Side-chain substitutions in an antibody Fv against a DksA C4-type domain-containing protein

The target is a DksA C4-type domain-containing protein from Actinomycetes, or possibly one domain of it: MHVPEQIPDHLDFVGRGWHPLLTRLHEQLVAVSPSYSVQQVKEKYGTLRIHLYTGMLRHLNLGNTDWPDPDQAARYKDEDDAARALVHAAEQESARTCEACGNPGVPRDRAWIKTLCDDCAGHR

The starting binder is an antibody Fv: VH: QVQLVQSGAEVKKPGSSVKVSCKASGYTFDYAYVSWVRQAPGQGLEYLGIILTFPGGANYNEKFKGRVTITADKSTSTAYMELSSLRSEDTAVYYCAREEITSSSAPEPELVWGQGTMVTVSS VL: DVVMTQSPLSLPVTLGQPASISCRSSQSLVNSNGNTLFYWFQQRPGQSPRRLIYKVSNLDSGVPDRFSGSGSGTDFTLKISRVEAEDVGVYYCMQSLGPQSTFGQGTKLEIK

This is the structural model for those sequences.
């Protein structure tokens, strides 16, 4: 089975400052869900928003007609829970990481909320 | 603890449809199996089908395929079973049962049953 | 599909005596994990069914320890060490290996 799109294929949807944390997330995800794929990676309200196809959702999304037995469903639940915890941690880290440069940042209350360091917030 | 409350008894004419609801009370709608089982008067248990409440997807007993539809509504924590083209042989008590899908390291989840819904099909 | 065959279908028992119910499946119920997806249910008169035993031999929560399950592959047994009045009802075996679960015919347990 070919896995068409993972996080490295989606880096351009957000600023370069978040690329290192996304690259780390990808490596962590491959360990718990080797065949995961991206539904969406974007910035919203100054943080990463990441939705994935893992476990049960990936199984059903690929058109598989095999119904998982209770043990297989439990393994999919484990995979989904592990992936969700990793995504949550990355989203939390993004709230304190400058999206432009990767240095420590804070949410900026502007017309469009962004997490930026002082230097990047001051440019223009 | 999850409680399942089913809709009330129904009397139907042959050829019509019935839709039985099964609401999970006191808990949020979970990553779970909801199964539907029926029992004709004086008879044994007969499996109809099952749904995953998340991410969705249903599977049916082949005997009833084409006549039974099982759905779930997350916003109301309710599963539904609809049986069409009713016959007198469909007179039965219809049960829903729910089992949470938990981690492989967690204790075996409880299997919870609704109180049953009597459906009577007569002319 | 998987056929579940119970015996006996009627089981009169003297209060305080042991009872035994057999169930045979038409095929192995062992899944790819090595678990056997076989279950026992009890239905008291006028009540919803209740799971007694999951995966052959594991007592469900709140089930008295006078109930036990055993078996492997295709042959399974439910035992009650000492029958009490509250045990009256119908007992069903069930398989959950495939997407279409199936029940045995039921065994009606009655006090003589």
């Amino acid at each position: 089975m070919h896995v068409p799109e993972q996080i490295p294929d989606h880096l351009d949807f957000v600023g370069r400052g978040w690329h290192p944390l996304l690259t780390r997330l990808h490596e962590q995800l491959v360990a718990v869900s080797p065949s995961y794929s991206v539904q969406q990676v974007k910035e919203k309200y100054g943080t990463l928003r990441i939705h994935l196809y893992t476990g049960m959702l990936r199984h059903l999304n690929l058109g598989n007609t095999d119904w998982p037995d209770p043990d297989q469903a439990a393994r999919y639940k484990d995979e989904d829970d592990a992936a969700r915890a990793l995504v949550h941690a990355a989203e939390q880290e993004s709230a304190r990481t400058c999206e432009a440069c990767g240095n420590p940042g804070v949410p900026r209350d502007r017309a469009w909320i962004k997490t930026l360091c002082d230097d990047c917030a001051g440019h223009r | 603890q999850v409680q399942l409350v089913q809709s009330g008894a129904e009397v139907k004419k042959p050829g019509s449809s019935v839709k039985v609801s099964c609401k999970a009370s006191g808990y949020t709608f979970d990553y779970a199996y909801v199964s539907w089982v029926r029992q004709a008067p004086g008879q044994g248990l007969e499996y109809l089908g099952i749904i995953l409440t998340f991410p969705g997807g249903a599977n049916y007993n082949e005997k009833f395929k084409g006549r039974v539809t099982i759905t779930a509504d997350k916003s109301t924590s309710t599963a539904y079973m609809e049986l069409s083209s009713l016959r007198s042989e469909d007179t039965a008590v219809y049960y829903c049962a729910r089992e949470e899908i938990t981690s492989s390291s967690a204790p075996e989840p409880e299997l919870v049953w609704g109180q049953g819904t009597m459906v009577t099909v007569s002319s | 599909d998987v056929v579940m065959t119970q015996s006996p279908l009627s089981l009169p028992v003297t209060l305080g005596q042991p009872a035994s119910i057999s169930c045979r499946s038409s095929q192995s119920l062992v899944n790819s994990n090595g678990n056997t997806l076989f279950y026992w249910f009890q239905q008291r008169p006028g009540q919803s069914p209740r799971r007694l035993i999951y995966k052959v031999s594991n007592l469900d929560s709140g089930v008295p320890d006078r109930f036990s399950g055993s078996g492997s592959g295709t042959d399974f047994t439910l035992k009650i060490s000492r029958v009490e009045a509250e045990d009256v009802g119908v007992y069903y075996c069930m398989q959950s290996l495939g997407p279409q679960s199936t029940f045995g015919q039921g065994t009606k347990l009655e006090i003589k």

Binder residues carry H: or L: for the heavy or light chain, and target residues have no prefix. Numbering is sequential along each chain. All structures and binding effects described here come from computation, not measurement.

The site is a loop, D66 to D69, and its flanking helices. In the starting model, H:Y33, H:I50, H:L52, H:N59 and L:P99 surround W67, while H:P55 lies against the hydrophobic M56, L57 and L60. Much of the remaining surface is acidic. H:Y31 hydrogen-bonds to D80, H:S103 and H:S104 to D78, and CDR-L1 asparagines to D69 and D71, while L:K55 forms a salt bridge with D71. Each variant is compared with the parent sequence, the best design up to that point.

1. H:Y33H on the target: a large predicted impairment. In CDR-H1, the tyrosine rests against W67 and A73 and hydrogen-bonds to the P68 backbone. With histidine, the complex cannot be modelled reliably. A smaller, more polar ring may fill this space poorly.

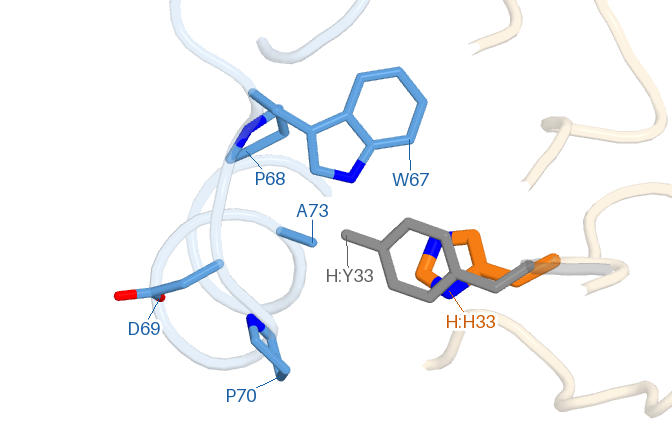
H:Y33H near W67, P68, D69, P70 and A73, with the old side chain gray, the new one orange and target residues blue. Only one of the repeated predictions is pictured each time, with dashes for its possible hydrogen bonds; the text counts only contacts that most of the models share.

2. L:P99G seems to enhance predicted affinity. The CDR-L3 proline leans on W67, which glycine only grazes. Elsewhere, H:Y33 gains contact with P70 and a hydrogen bond to the D69 backbone, and H:L52 reaches P68, while L:N31 and L:N33 give up some contacts with D69 and D71. Removing the rigid ring may let the target loop settle against the heavy chain. This variant becomes the parent sequence.

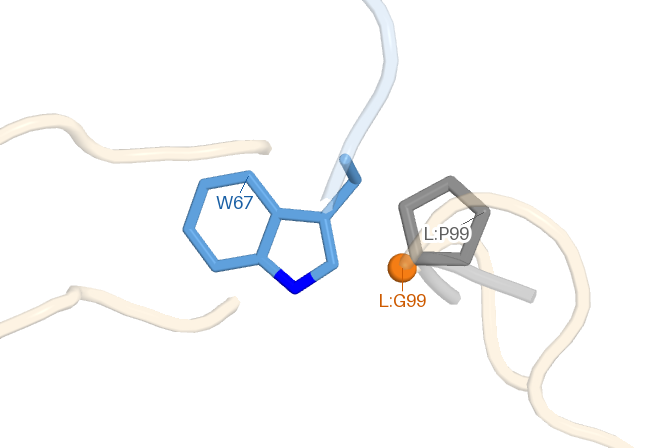
L:P99G beside the target's W67.

3. Following H:I50W, the modelled complex shows severely impaired binding. The CDR-H2 isoleucine sits against W67, whereas the tryptophan variant finds no dependable placement. There is probably too little room here for a second indole ring.

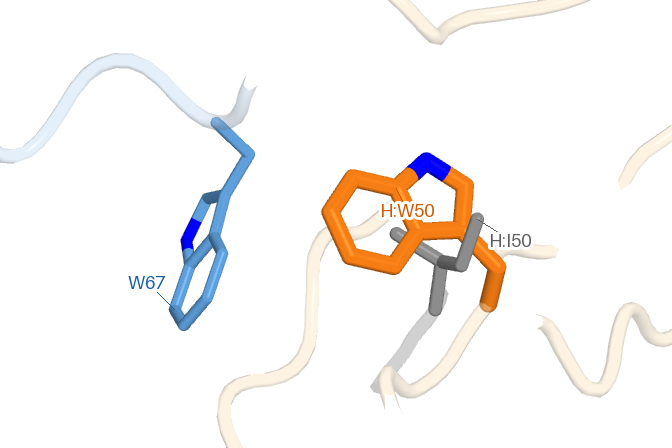
H:I50W beside the target's W67.

4. H:I50L is a predicted impairment. Leucine still meets W67, but H:Y33 loses its contacts with W67 and P70 and its hydrogen bond to D69. Since leucine and isoleucine are the same size, the position of the branch may matter for seating the nearby tyrosine. H:I50 stays.

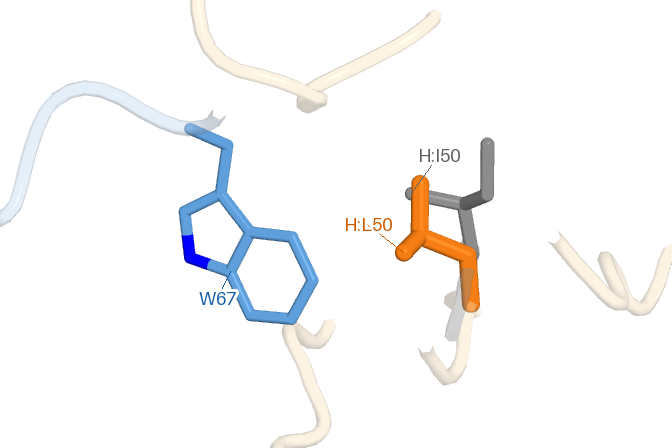
H:I50L with target residue W67.

5. L:G99K seems to diminish predicted affinity sharply. Glycine sits at the very edge of W67, and lysine yields no trustworthy bound structure. A long, charged side chain is plausibly hard to accommodate beside the indole, consistent with glycine having outperformed proline.

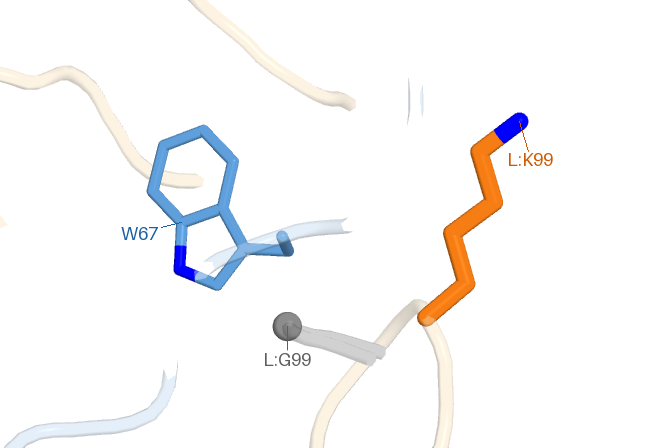
L:G99K with target residue W67.

6. Following H:I50V, computed binding is about unchanged. Valine keeps the contact with W67, and H:Y31 gains packing against D80. Like isoleucine, valine branches at the beta carbon, which may explain why it is tolerated better than leucine or tryptophan. The parent sequence keeps isoleucine.

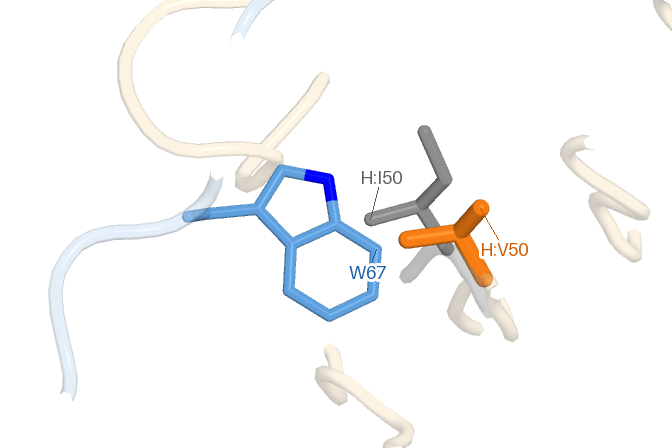
H:I50V next to the target's W67.

7. H:Y33L on the target: a large predicted impairment. The parent's tyrosine touches W67, P70 and A73 and hydrogen-bonds to the backbone of P68 and D69. The leucine variant has no reliable binding geometry. Hydrophobicity alone seems insufficient where a broad, flat ring used to lie.

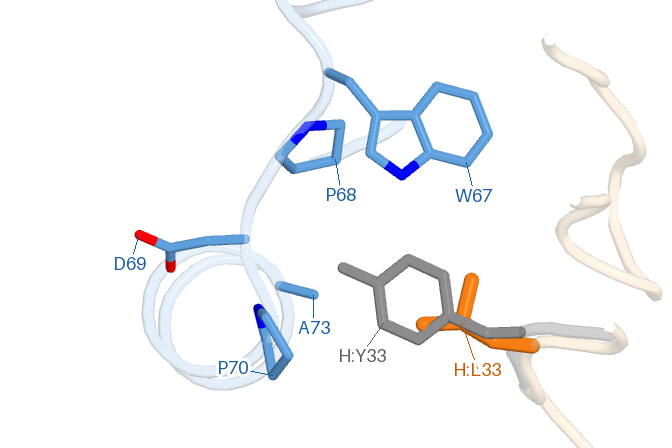
H:Y33L among target residues W67, P68, D69, P70 and A73.

8. H:Y33F/H:T102Q seems to leave predicted affinity intact. Phenylalanine loses the backbone hydrogen bonds but keeps the packing against W67, P70 and A73. In CDR-H3, glutamine skims A74 and K77 just as threonine does. Set beside histidine and leucine, this suggests that the six-membered ring matters more than its hydroxyl, although compensation by H:T102Q cannot be excluded. Neither substitution is carried forward.

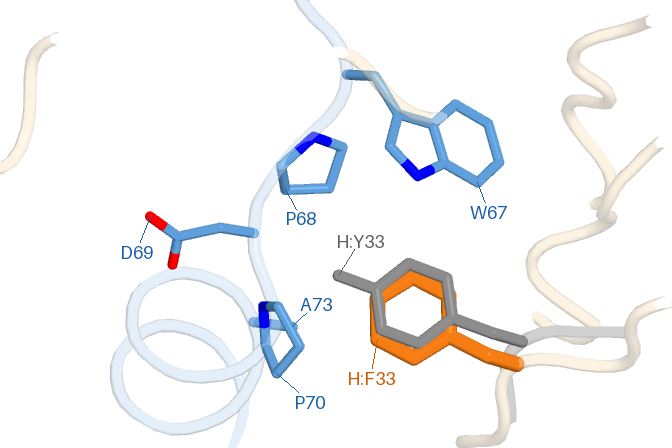
H:Y33F among target residues W67, P68, D69, P70 and A73.

9. Following H:F29S, the modelled complex shows improved binding. This CDR-H1 phenylalanine has no lasting contact with the target, and serine only brushes K77, so direct contacts explain little. Nearby H:Y31 gains packing against D80, which hints at a shift in the CDR, but the same gain brings no benefit in variant 6. H:F29S joins L:P99G in the parent sequence.

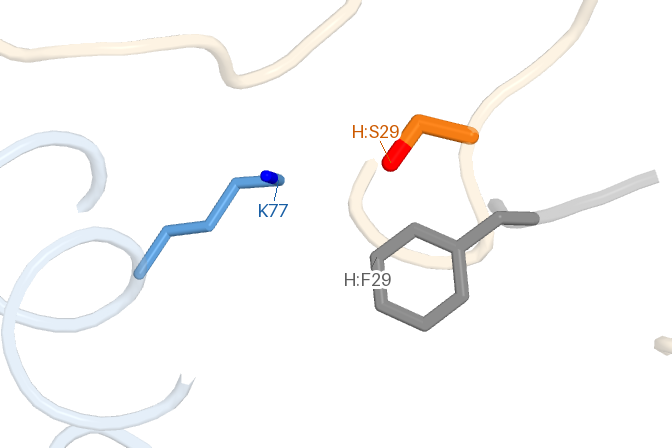
H:F29S near the target's K77.

10. H:S103Q/L:N33Y is predicted to be a severe impairment. In the parent, H:S103 lies at the fringe of A74 and D78, while L:N33 hydrogen-bonds to D69 and Q72 and rests against the latter. The variant cannot be placed on the target with confidence. Both substitutions add bulk, and tyrosine may disrupt the asparagine's hydrogen bonds, but their effects cannot be separated.

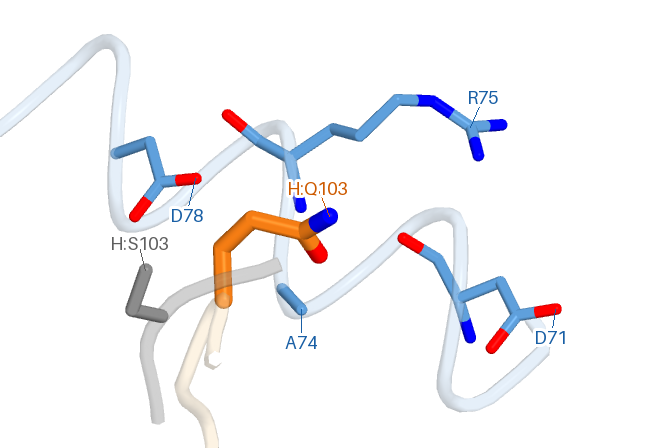
H:S103Q with target residues D71, A74, R75 and D78.

11. H:S104G seems to diminish predicted affinity. This CDR-H3 serine fits against A74 and hydrogen-bonds to D78 through both backbone and side chain. Glycine keeps only marginal contact with either residue. Losing the hydroxyl removes a good partner for the carboxylate, and added flexibility may cost the backbone bond as well.

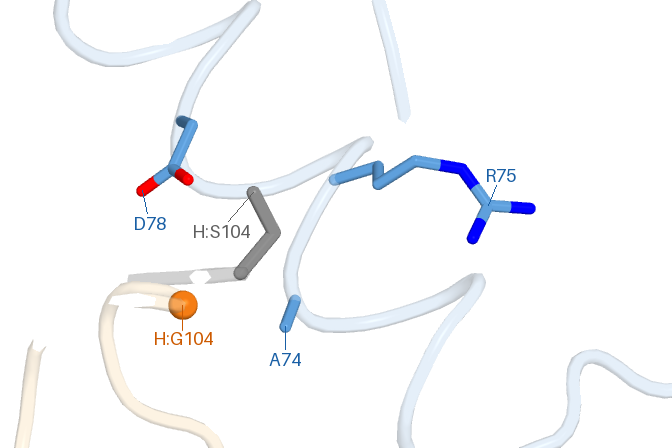
H:S104G with target residues A74, R75 and D78.

12. Following H:Y31I/L:N35I, computed binding is greatly impaired. H:Y31 lies along K77 and D80 and hydrogen-bonds to D80, while L:N35 hydrogen-bonds to D69 and D71. No credible complex emerges with the isoleucines. Their side chains cannot donate hydrogen bonds, so either substitution could leave an aspartate without a partner.

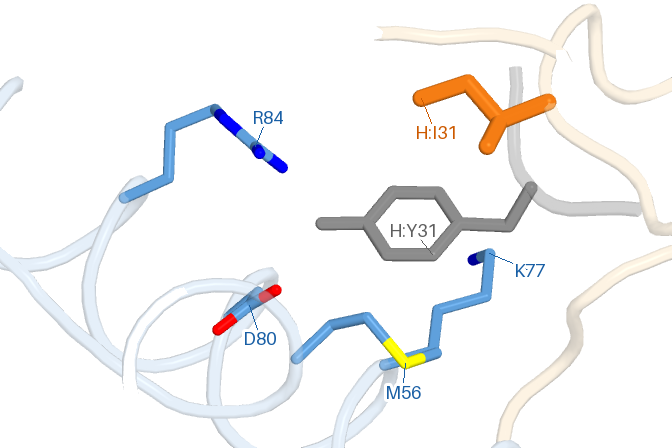
H:Y31I with target residues M56, K77, D80 and R84.

13. H:S103R/L:N35K on the target: a predicted impairment. Where serine makes little contact, arginine reaches K77 and forms salt bridges with D78 and D81. Lysine touches D71 but lacks the asparagine's hydrogen bonds to D69 and D71. H:I101 also loses K77, while a potentially repulsive approach of H:E108 to D71 disappears. The lost hydrogen bonds and packing may outweigh the better charge pairing.

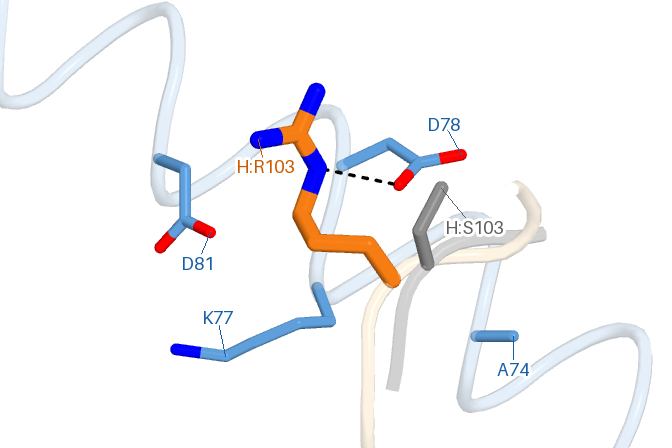
H:S103R with target residues A74, K77, D78 and D81.

14. H:S103R/L:N31R seems to lower predicted affinity. H:R103 again contacts K77, D78 and D81, with a salt bridge to D78. L:N31 hydrogen-bonds to D69, but its replacement finds no stable partner on the target. H:Y33 loses P70, H:I101 loses K77, and H:E108 is again clear of D71. H:S103R is never tested alone, so the cost could lie with it, with the lost asparagine, or with both. The parent sequence stands.

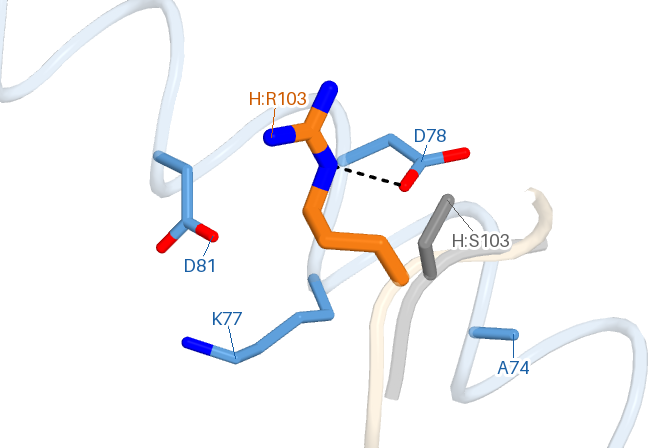
H:S103R near the target's A74, K77, D78 and D81.

15. Following H:G57K/L:S32D, the modelled complex shows improved binding. In CDR-H2, a glycine that scarcely reaches W67 becomes a lysine lying against L60, presumably through its aliphatic stem, and H:F54 gains contact with M56. L:S32 has no persistent contact, and the new aspartate sits near the like-charged D66. Extra hydrophobic packing may outweigh that repulsion, but neither substitution is isolated. Both are kept.

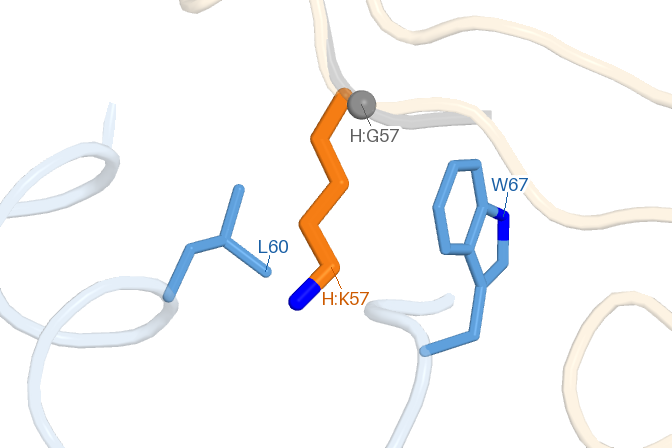
H:G57K with target residues L60 and W67.

The best design overall is variant 15, carrying H:F29S/H:G57K/L:S32D/L:P99G. It is predicted to bind far better than the start, with moderate confidence in its modelled interface. Its sequence is: VH: QVQLVQSGAEVKKPGSSVKVSCKASGYTSDYAYVSWVRQAPGQGLEYLGIILTFPGKANYNEKFKGRVTITADKSTSTAYMELSSLRSEDTAVYYCAREEITSSSAPEPELVWGQGTMVTVSS VL: DVVMTQSPLSLPVTLGQPASISCRSSQSLVNDNGNTLFYWFQQRPGQSPRRLIYKVSNLDSGVPDRFSGSGSGTDFTLKISRVEAEDVGVYYCMQSLGGQSTFGQGTKLEIK

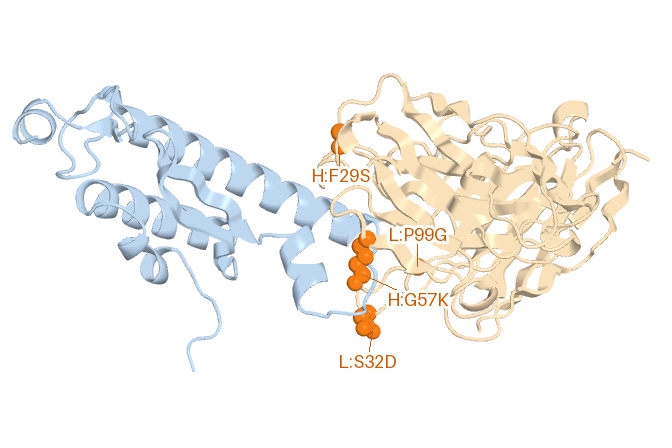
The whole final complex, with the target pale blue, the binder pale orange and side chains that differ from the start as orange spheres.

The predictions favor a close fit around W67: tyrosine or probably phenylalanine at H:33, beta-branched isoleucine or valine at H:50, and glycine at L:99. Alongside, H:L52, H:F54 and H:P55 cover the hydrophobic patch of M56, L57 and L60. Serine is favored over phenylalanine at H:29, and H:K57 and L:D32 are supported only as a pair.

On the acidic surface, the predictions favor keeping neutral hydrogen-bond donors: H:Y31 for D80, H:S104 for D78, and L:N31, L:N33 and L:N35 for D69, D71 and Q72. Of these, only H:S104 is tested alone. They argue against bulk at H:50 or L:99, against losing the six-membered ring at H:33, and against combinations that trade these donors for hydrophobic or long basic side chains, even when new salt bridges appear elsewhere.